The target is an ArsR regulatory protein from Bacillota.

Target sequence: MIIINNKDINKLSELFQLLAEKNRLKILFALEAEPLSVTEITKVTELSQPLVSFHLKALNEAGLIEKFRKSSFVFNKLSDKNLLFLIKSFINFSDGEFEKKENKSDSTFPFPPFCPPWK

Starting binder sequence: SIEGMSKDEIAEIILNIEQKLEEEGKMSEEDEEKVERMAEKLLAGRISSEEAIRRFIELVIEVLSQ

This is the structural model for those sequences.
């Protein structure tokens, strides 16, 4: 069993701060299907090239993406696609907190107090 | 006081100028790291747009005075 220490907490905090930037999330999800060049990322995300390059550098330094050269072009890819799987599971957790309860409207409780009309 | 400009737009301007200075050979690696940390703080909301611009102008003045 591994005990979480302050170093682990700091590491997680830094990771979550990195991922909290919405444009970085857009870039990470843009890379889900295939590696992309900076130009392709700017097109898909509608972000400027300087801003994309800035975020890609930060993601690369954190080890979340890798660069590789193919022919004369540089491409970016996810270091591990499991990252996006984990990020997506946070969406389900958040939806559980913000979604309205449907049990009242979808309740098959057959007997509302005043359904006067007809049976 | 930066009317009508988002933090993304301000960061873009700062990074464009930094990139141009870098291409002209005027930025050390240490200077680039300072700009990047400043842009990170701005986009994370840890400093205001006004503070980011003030710090960037000070850095550019220092860089150009060398």
């Amino acid at each position: 069993m591994i005990i979480i220490n302050n170093k682990d907490i700091n590491k997680l905090s830094e990771l979550f701060q990195l991922l909290a930037e919405k444009n970085r999330l857009k870039i990470l999800f843009a890379l889900e299907a295939e590696p992309l060049s900076v130009t392709e990322i700017t097109k898909v995300t509608e972000l400027s090239q300087p801003l994309v390059s800035f975020h890609l550098k930060a993601l690369n330094e954190a080890g979340l993406i890798e660069k590789f050269r193919k022919s004369s072009f540089v491409f970016n890819k996810l270091s591990d696609k499991n990252l996006l799987f984990l990020i997506k599971s946070f969406i389900n957790f958040s939806d559980g907190e913000f979604e309205k309860k449907e049990n009242k409207s979808d309740s098959t409780f057959p007997f509302p107090p005043f359904c006067p009309p007809w049976k | 006081s930066i009317e009508g400009m988002s933090k993304d737009e301000i960061a873009e301007i700062i990074l464009n100028i930094e990139q141009k200075l870098e291409e002209e050979g005027k930025m050390s690696e240490e200077d680039e790291e300072k700009v990047e940390r400043m842009a990170e703080k701005l986009l994370a909301g840890r400093i205001s747009s006004e503070e980011a611009i003030r710090r960037f102008i000070e850095l550019v003045i220092e860089v150009l005075s060398q």

Every structure and binding effect described here was predicted by computation, not measured.

## Mutant 1: L43V + R46K

Relative to the starting design, the first template, L43V + R46K made the binder a poorer predicted binder of the target. L43, on the binder's second helix, had rested against target F54, while the loop residue R46 had only grazed target Q17. The mutant could not be placed reliably on the target, so its new contacts are unknown. The shorter valine may have fallen short of F54, but the two substitutions cannot be judged separately.

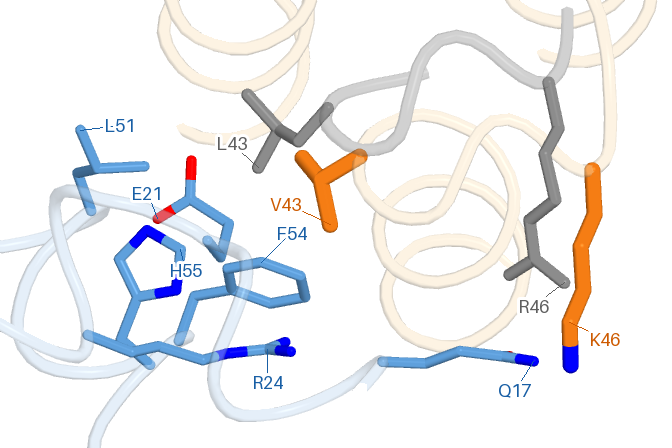
L43V + R46K is shown near target Q17, L51 and F54, with old side chains in gray, new ones in orange and target residues in blue. In every panel, a dashed line is a polar contact in that particular model; the text follows the consensus of the predictions, so the two can differ.

## Mutant 2: D8Y + L15I

When D8Y + L15I was introduced into the template, predicted binding declined. Both positions lie on the binder's first helix. D8 had hydrogen-bonded to target N23 and touched L51, despite the like charge of target E21 nearby. L15 had nestled against target P50, L51 and F54. No dependable bound structure emerged, and either the bulky tyrosine or the branching of isoleucine near the backbone could have spoiled the fit.

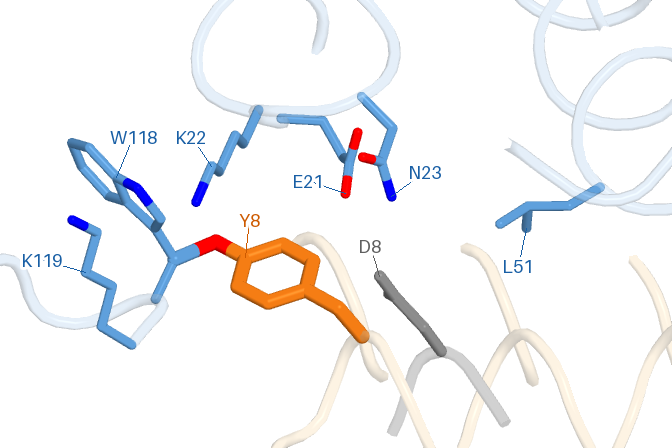
D8Y is shown with target E21, K22, N23 and L51.

## Mutant 3: D8Q + L15F

Given D8Q + L15F, the mutant was expected to fall short of the template in binding. Its position on the target was again uncertain. Glutamine removed the charge beside target E21, but its extra length may have disturbed the hydrogen bond to N23. Phenylalanine kept binder position 15 hydrophobic, but may have been too large for the space leucine had filled.

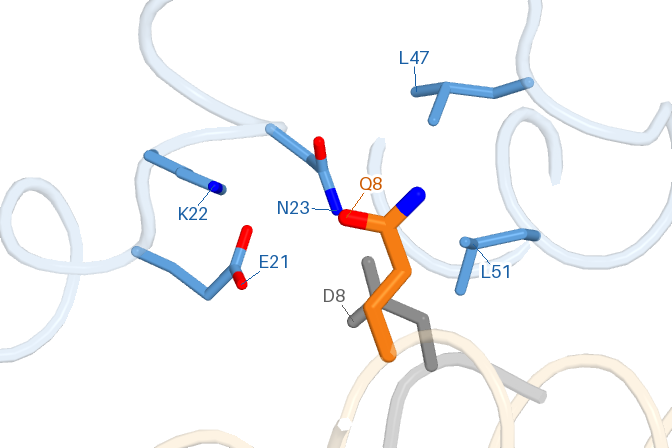
D8Q is shown with target E21, N23 and L51.

## Mutant 4: L15N

After L15N, the predicted affinity for the target was lower. The model gave no trustworthy binding arrangement, but this time a single substitution was responsible. Target P50, L51 and F54 offer a nonpolar surface, where an asparagine amide would give up water without finding good hydrogen-bond partners. That mismatch probably explains why leucine suited the site better.

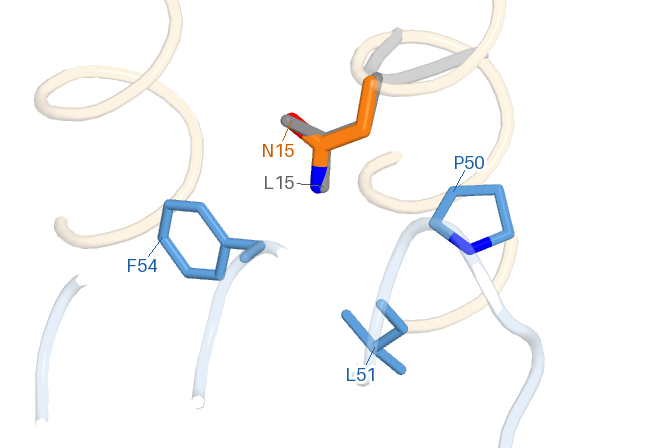
L15N, laid onto the template's pose, is shown with target P50, L51 and F54.

## Mutant 5: L43E

Relative to the template, L43E weakened predicted binding. It replaced a hydrophobic contact with target F54 by a carboxylate, and the complex could no longer be modelled with confidence. Burying a charge against a nonpolar side chain is costly, so binder position 43 probably needed to stay hydrophobic.

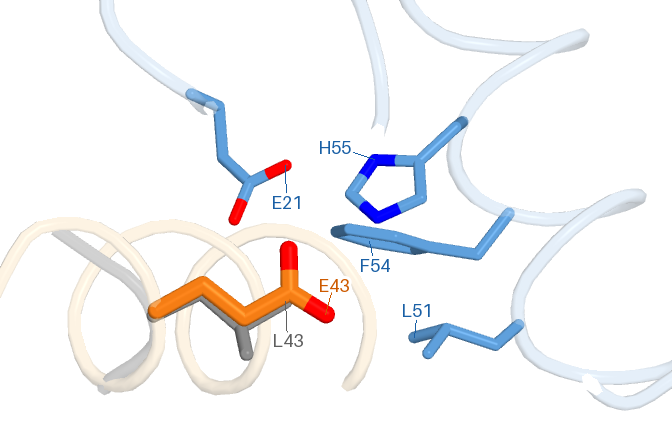
L43E, laid onto the template's pose, is shown with target E21, L51, F54 and H55.

## Mutant 6: A39V

When A39V was introduced, predicted binding improved. Alanine at this position on the binder's second helix already touched target F54, and valine kept the same partner. Its additional methyl groups probably covered the ring more fully, showing how a contact can be improved without reaching a new residue. This mutant became the template.

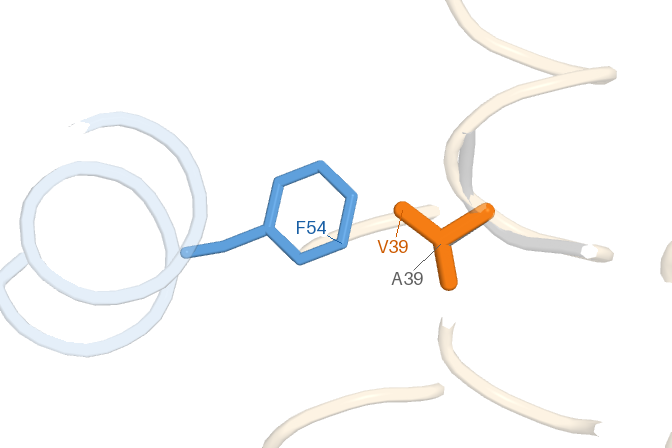
A39V is shown with target F54, with the old binder laid onto the new pose.

## Mutant 7: E36F + L43F

Given E36F + L43F, the mutant was expected to surpass the template by a wide margin. Binder E36 had formed a salt bridge with target K57, whereas F36 lay against F54, K57 and A58. At binder position 43, leucine had met only target F54, but phenylalanine also reached E21, L51 and H55. Elsewhere, binder R37 gained a salt bridge with target E61, and binder E33 paired with K57 while coming close to the like-charged E61.

The rings presumably buried more surface around F54, with neighboring side chains making up for the lost salt bridge. Their separate shares could not be read from this mutant, and both were carried into the new template.

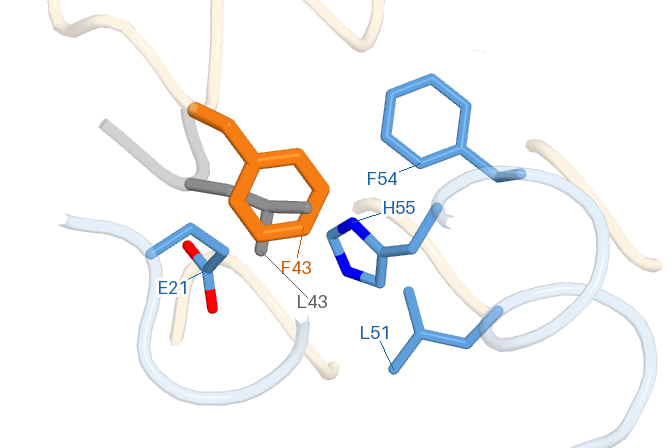
L43F is shown with target E21, L51, F54 and H55.

## Mutant 8: F36L

After F36L, the predicted affinity was much lower. Leucine still touched target F54 and K57 but no longer reached A58, and the salt bridges made by binder E33 and R37 disappeared. This single substitution showed that hydrophobicity alone was insufficient at position 36. The size and flat shape of the ring probably mattered too.

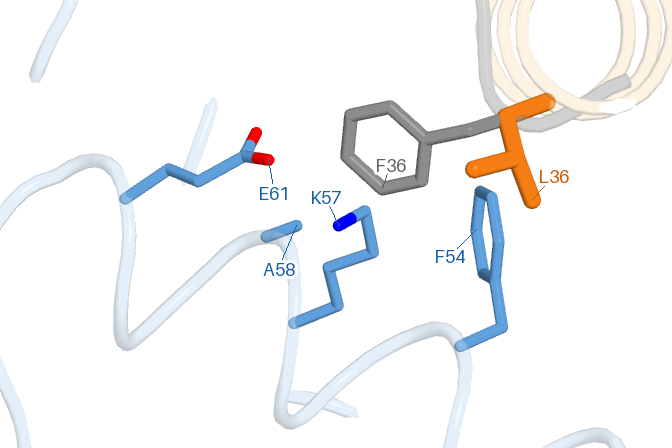
F36L is shown with target F54, K57, A58 and E61.

## Mutant 9: R37Y + A44I

Relative to the template, R37Y + A44I gave a roughly equivalent predicted binder. Tyrosine gave up the salt bridge from binder position 37 to target E61 and only brushed that residue, and binder E33 lost its pairing with K57 along with its closeness to E61. In exchange, I44 on the second helix made fuller contact with target Q17 than alanine had, and binder F36 now touched E61. Added packing may have offset the lost charge pairs. The template was kept.

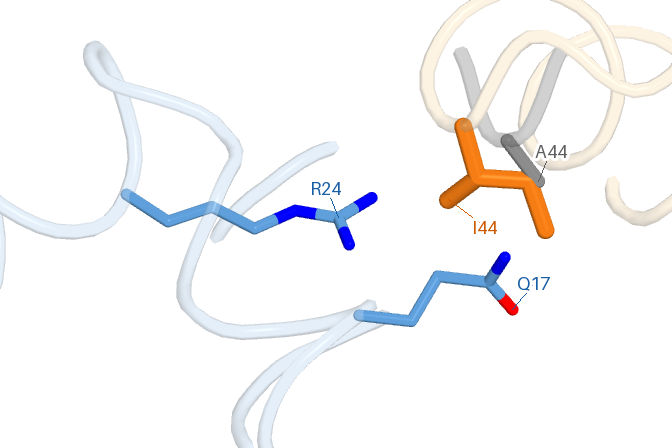
A44I is shown with target Q17 and R24.

## Mutant 10: F36E + R37K

When F36E + R37K was introduced, predicted binding declined. The restored binder E36 took over the salt bridge with target K57 from E33, but lacked the ring's contacts with F54 and A58 and sat near the negative E61. Binder K37, although still positive, found no stable partner in place of arginine's bridge to E61. The recovered charge pair apparently could not repay these combined losses.

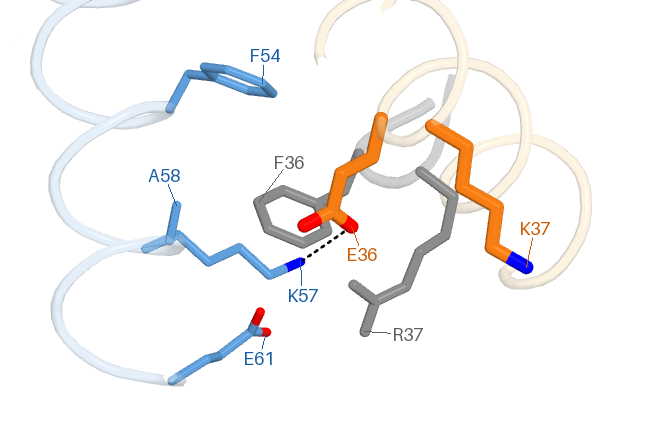
F36E + R37K is shown with target F54, K57, A58 and E61.

## Mutant 11: E12R

Given E12R, the mutant was expected to fall far short of the template. E12, on the binder's first helix, had hydrogen-bonded to S48 in a target loop and leaned against L51. Arginine still touched S48 but made neither of those interactions. A carboxylate is a good acceptor for a serine hydroxyl, and the longer, positive arginine probably could not reproduce that arrangement.

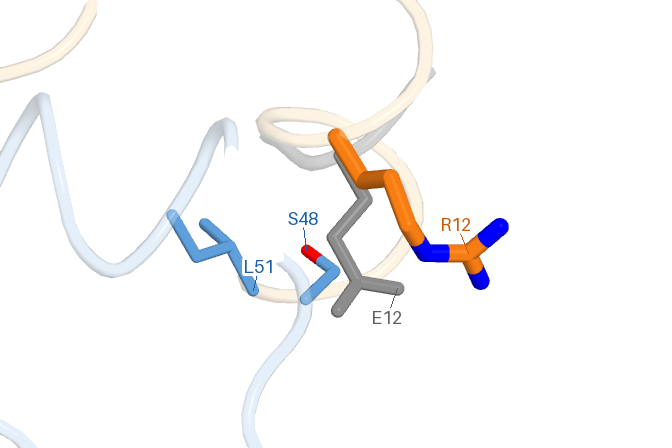
E12R is shown with target S48 and L51.

## Mutant 12: F36Q

After F36Q, the predicted affinity was far lower. Glutamine stayed against target F54 and K57 and even added a hydrogen bond to K57. As with leucine, however, the contact with A58 was lost, together with the salt bridges from binder E33 and R37. A new hydrogen bond was evidently a poor trade for the aromatic ring.

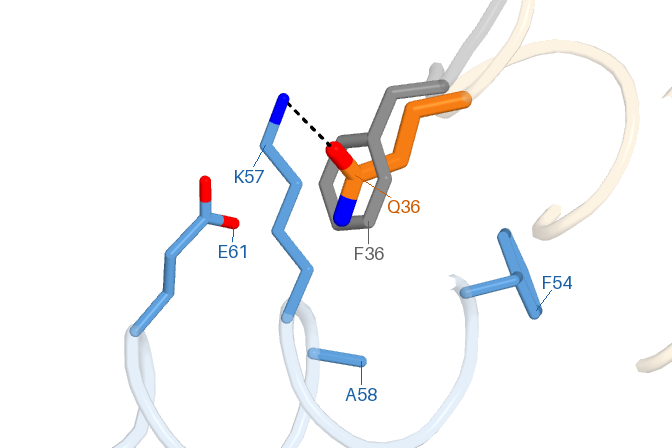
F36Q is shown with target F54, K57, A58 and E61.

## Mutant 13: R37H + R46S

Relative to the template, R37H + R46S made the binder a weaker predicted partner for the target. Binder R37 had bridged to target E61, and in this template R46 had hydrogen-bonded to target Q17. Neither replacement held a lasting contact. Both were probably too short, and histidine is also mostly uncharged at neutral pH. Which loss mattered more remained open.

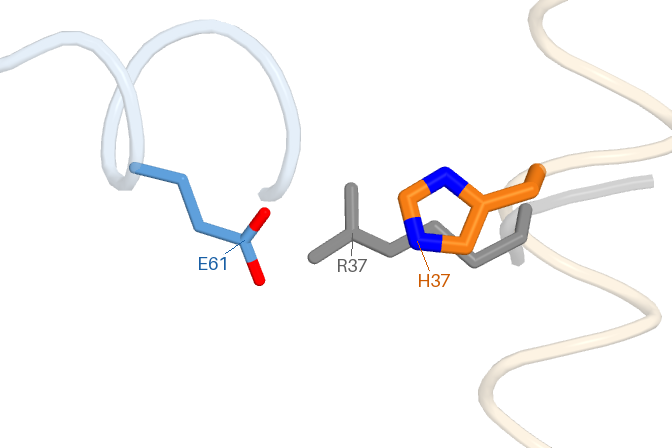
R37H is shown with target E61.

## Mutant 14: R37A + R46H

When R37A + R46H was introduced, predicted binding fell. Alanine could not reach target E61, and histidine kept only a glancing contact with Q17 in place of the hydrogen bond. Unlike R37Y + A44I, this pair removed polar interactions without adding packing, which may explain the different result.

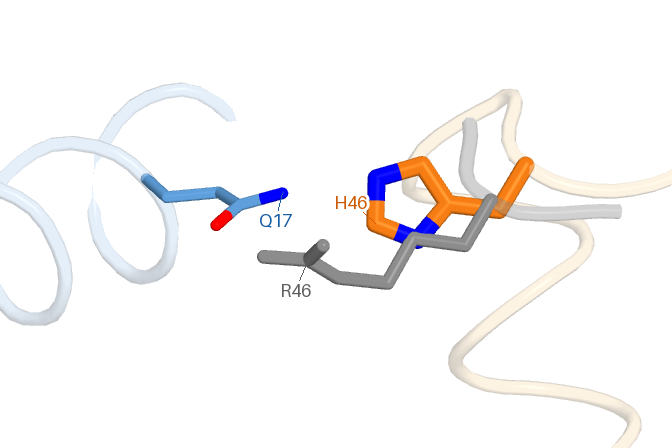
R46H is shown with target Q17.

## Mutant 15: F36I + R37K

Given F36I + R37K, the mutant was expected to bind much less well than the template. Isoleucine touched target F54 and K57 but missed A58, and lysine again failed to hold E61. The drop was larger than with F36E + R37K, perhaps because glutamate could form its own salt bridge with K57 and isoleucine could not.

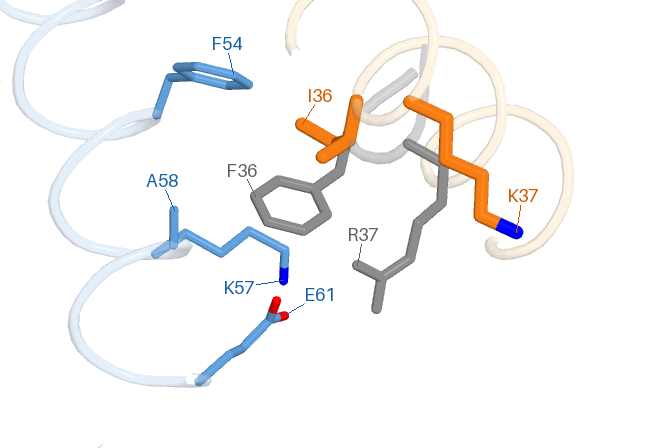
F36I + R37K is shown with target F54, K57, A58 and E61.

## Mutant 16: Q19M + E40M

After Q19M + E40M, the predicted affinity was higher. On the binder's first helix, Q19 had only skimmed target P50, whereas methionine settled against it. On the second helix, M40 abandoned glutamate's salt bridge with target R24 and lay against F54 and A58. The flexible, nonpolar side chains plausibly extended the hydrophobic interface, though neither was tested alone. This mutant became the template.

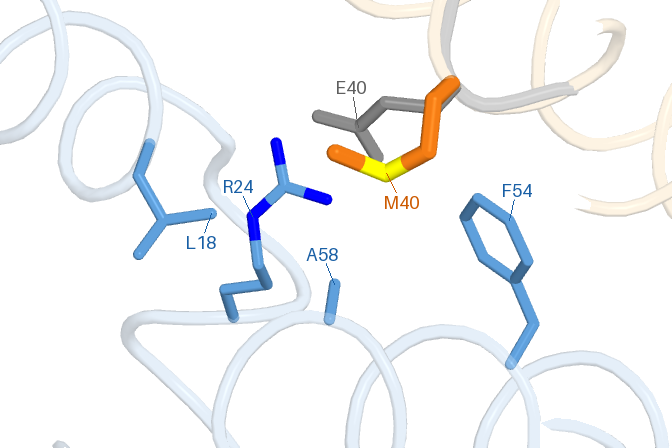
E40M is shown with target L18, R24, F54 and A58.

## Mutant 17: D8Y + R46K

Relative to the template, D8Y + R46K yielded a poorer predicted binder. Tyrosine rested against target E21 and removed the charge clash there, but lost aspartate's hydrogen bond to N23 and its contact with L51. Binder K46 did not maintain the light contacts that arginine had made with target E14 and Q17. Together, these losses seem to have outweighed the relief of repulsion.

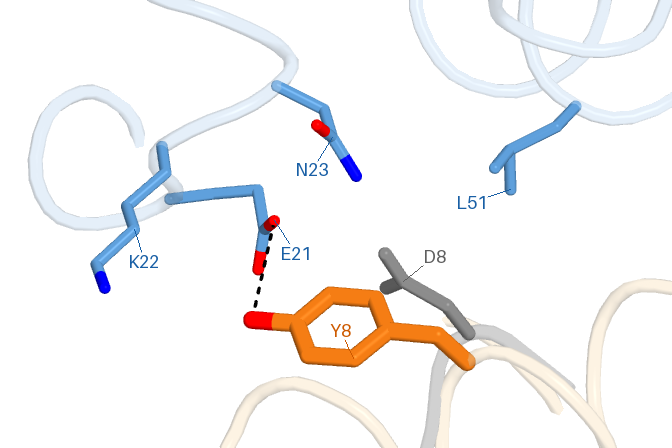
D8Y is shown with target E21, K22, N23 and L51.

## The resulting design

The best design was mutant 16, which carried Q19M + E36F + A39V + E40M + L43F. It was predicted to bind far better than the starting design, and its interface was modelled with confidence.

Final binder sequence: SIEGMSKDEIAEIILNIEMKLEEEGKMSEEDEEKVFRMVMKLFAGRISSEEAIRRFIELVIEVLSQ

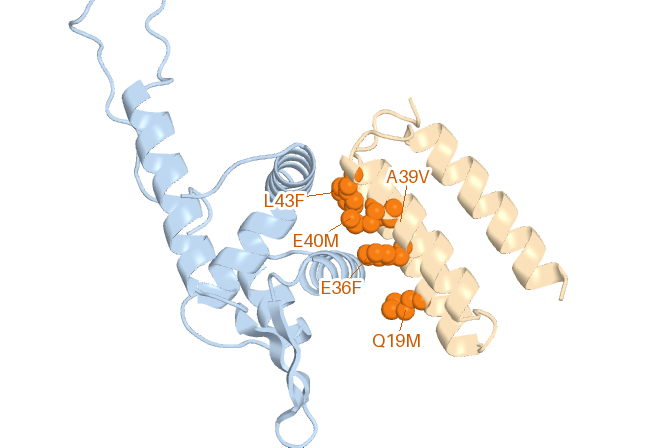
The final complex is shown with the target in pale blue, the binder in pale orange and the side chains that differ from the start as orange spheres.

The predictions favor a binder that surrounds target F54 with nonpolar side chains and extends that cover to P50, L51 and A58. Binder position 36 showed the clearest preference, for phenylalanine, since every mutant with leucine, isoleucine, glutamine or glutamate there fared worse. Leucine suited position 15, and valine was better than alanine at 39. Phenylalanine at 43 and methionines at 19 and 40 are also favored, although each arrived as part of a pair.

Around this core, the predictions favor glutamate at binder position 12 to hydrogen-bond with target S48. They more tentatively support keeping D8 for target N23, R37 for E61 and R46 near Q17, all of which were changed only in pairs. The salt bridges from binder E33 and R37 appeared negotiable when packing was added.

The changes to avoid are polar or charged side chains like those tried at 15 and 43, charge reversal at 12, and loss of the ring at 36. On this target, the predictions generally favor well-fitted hydrophobic contact around F54, even at the price of a salt bridge.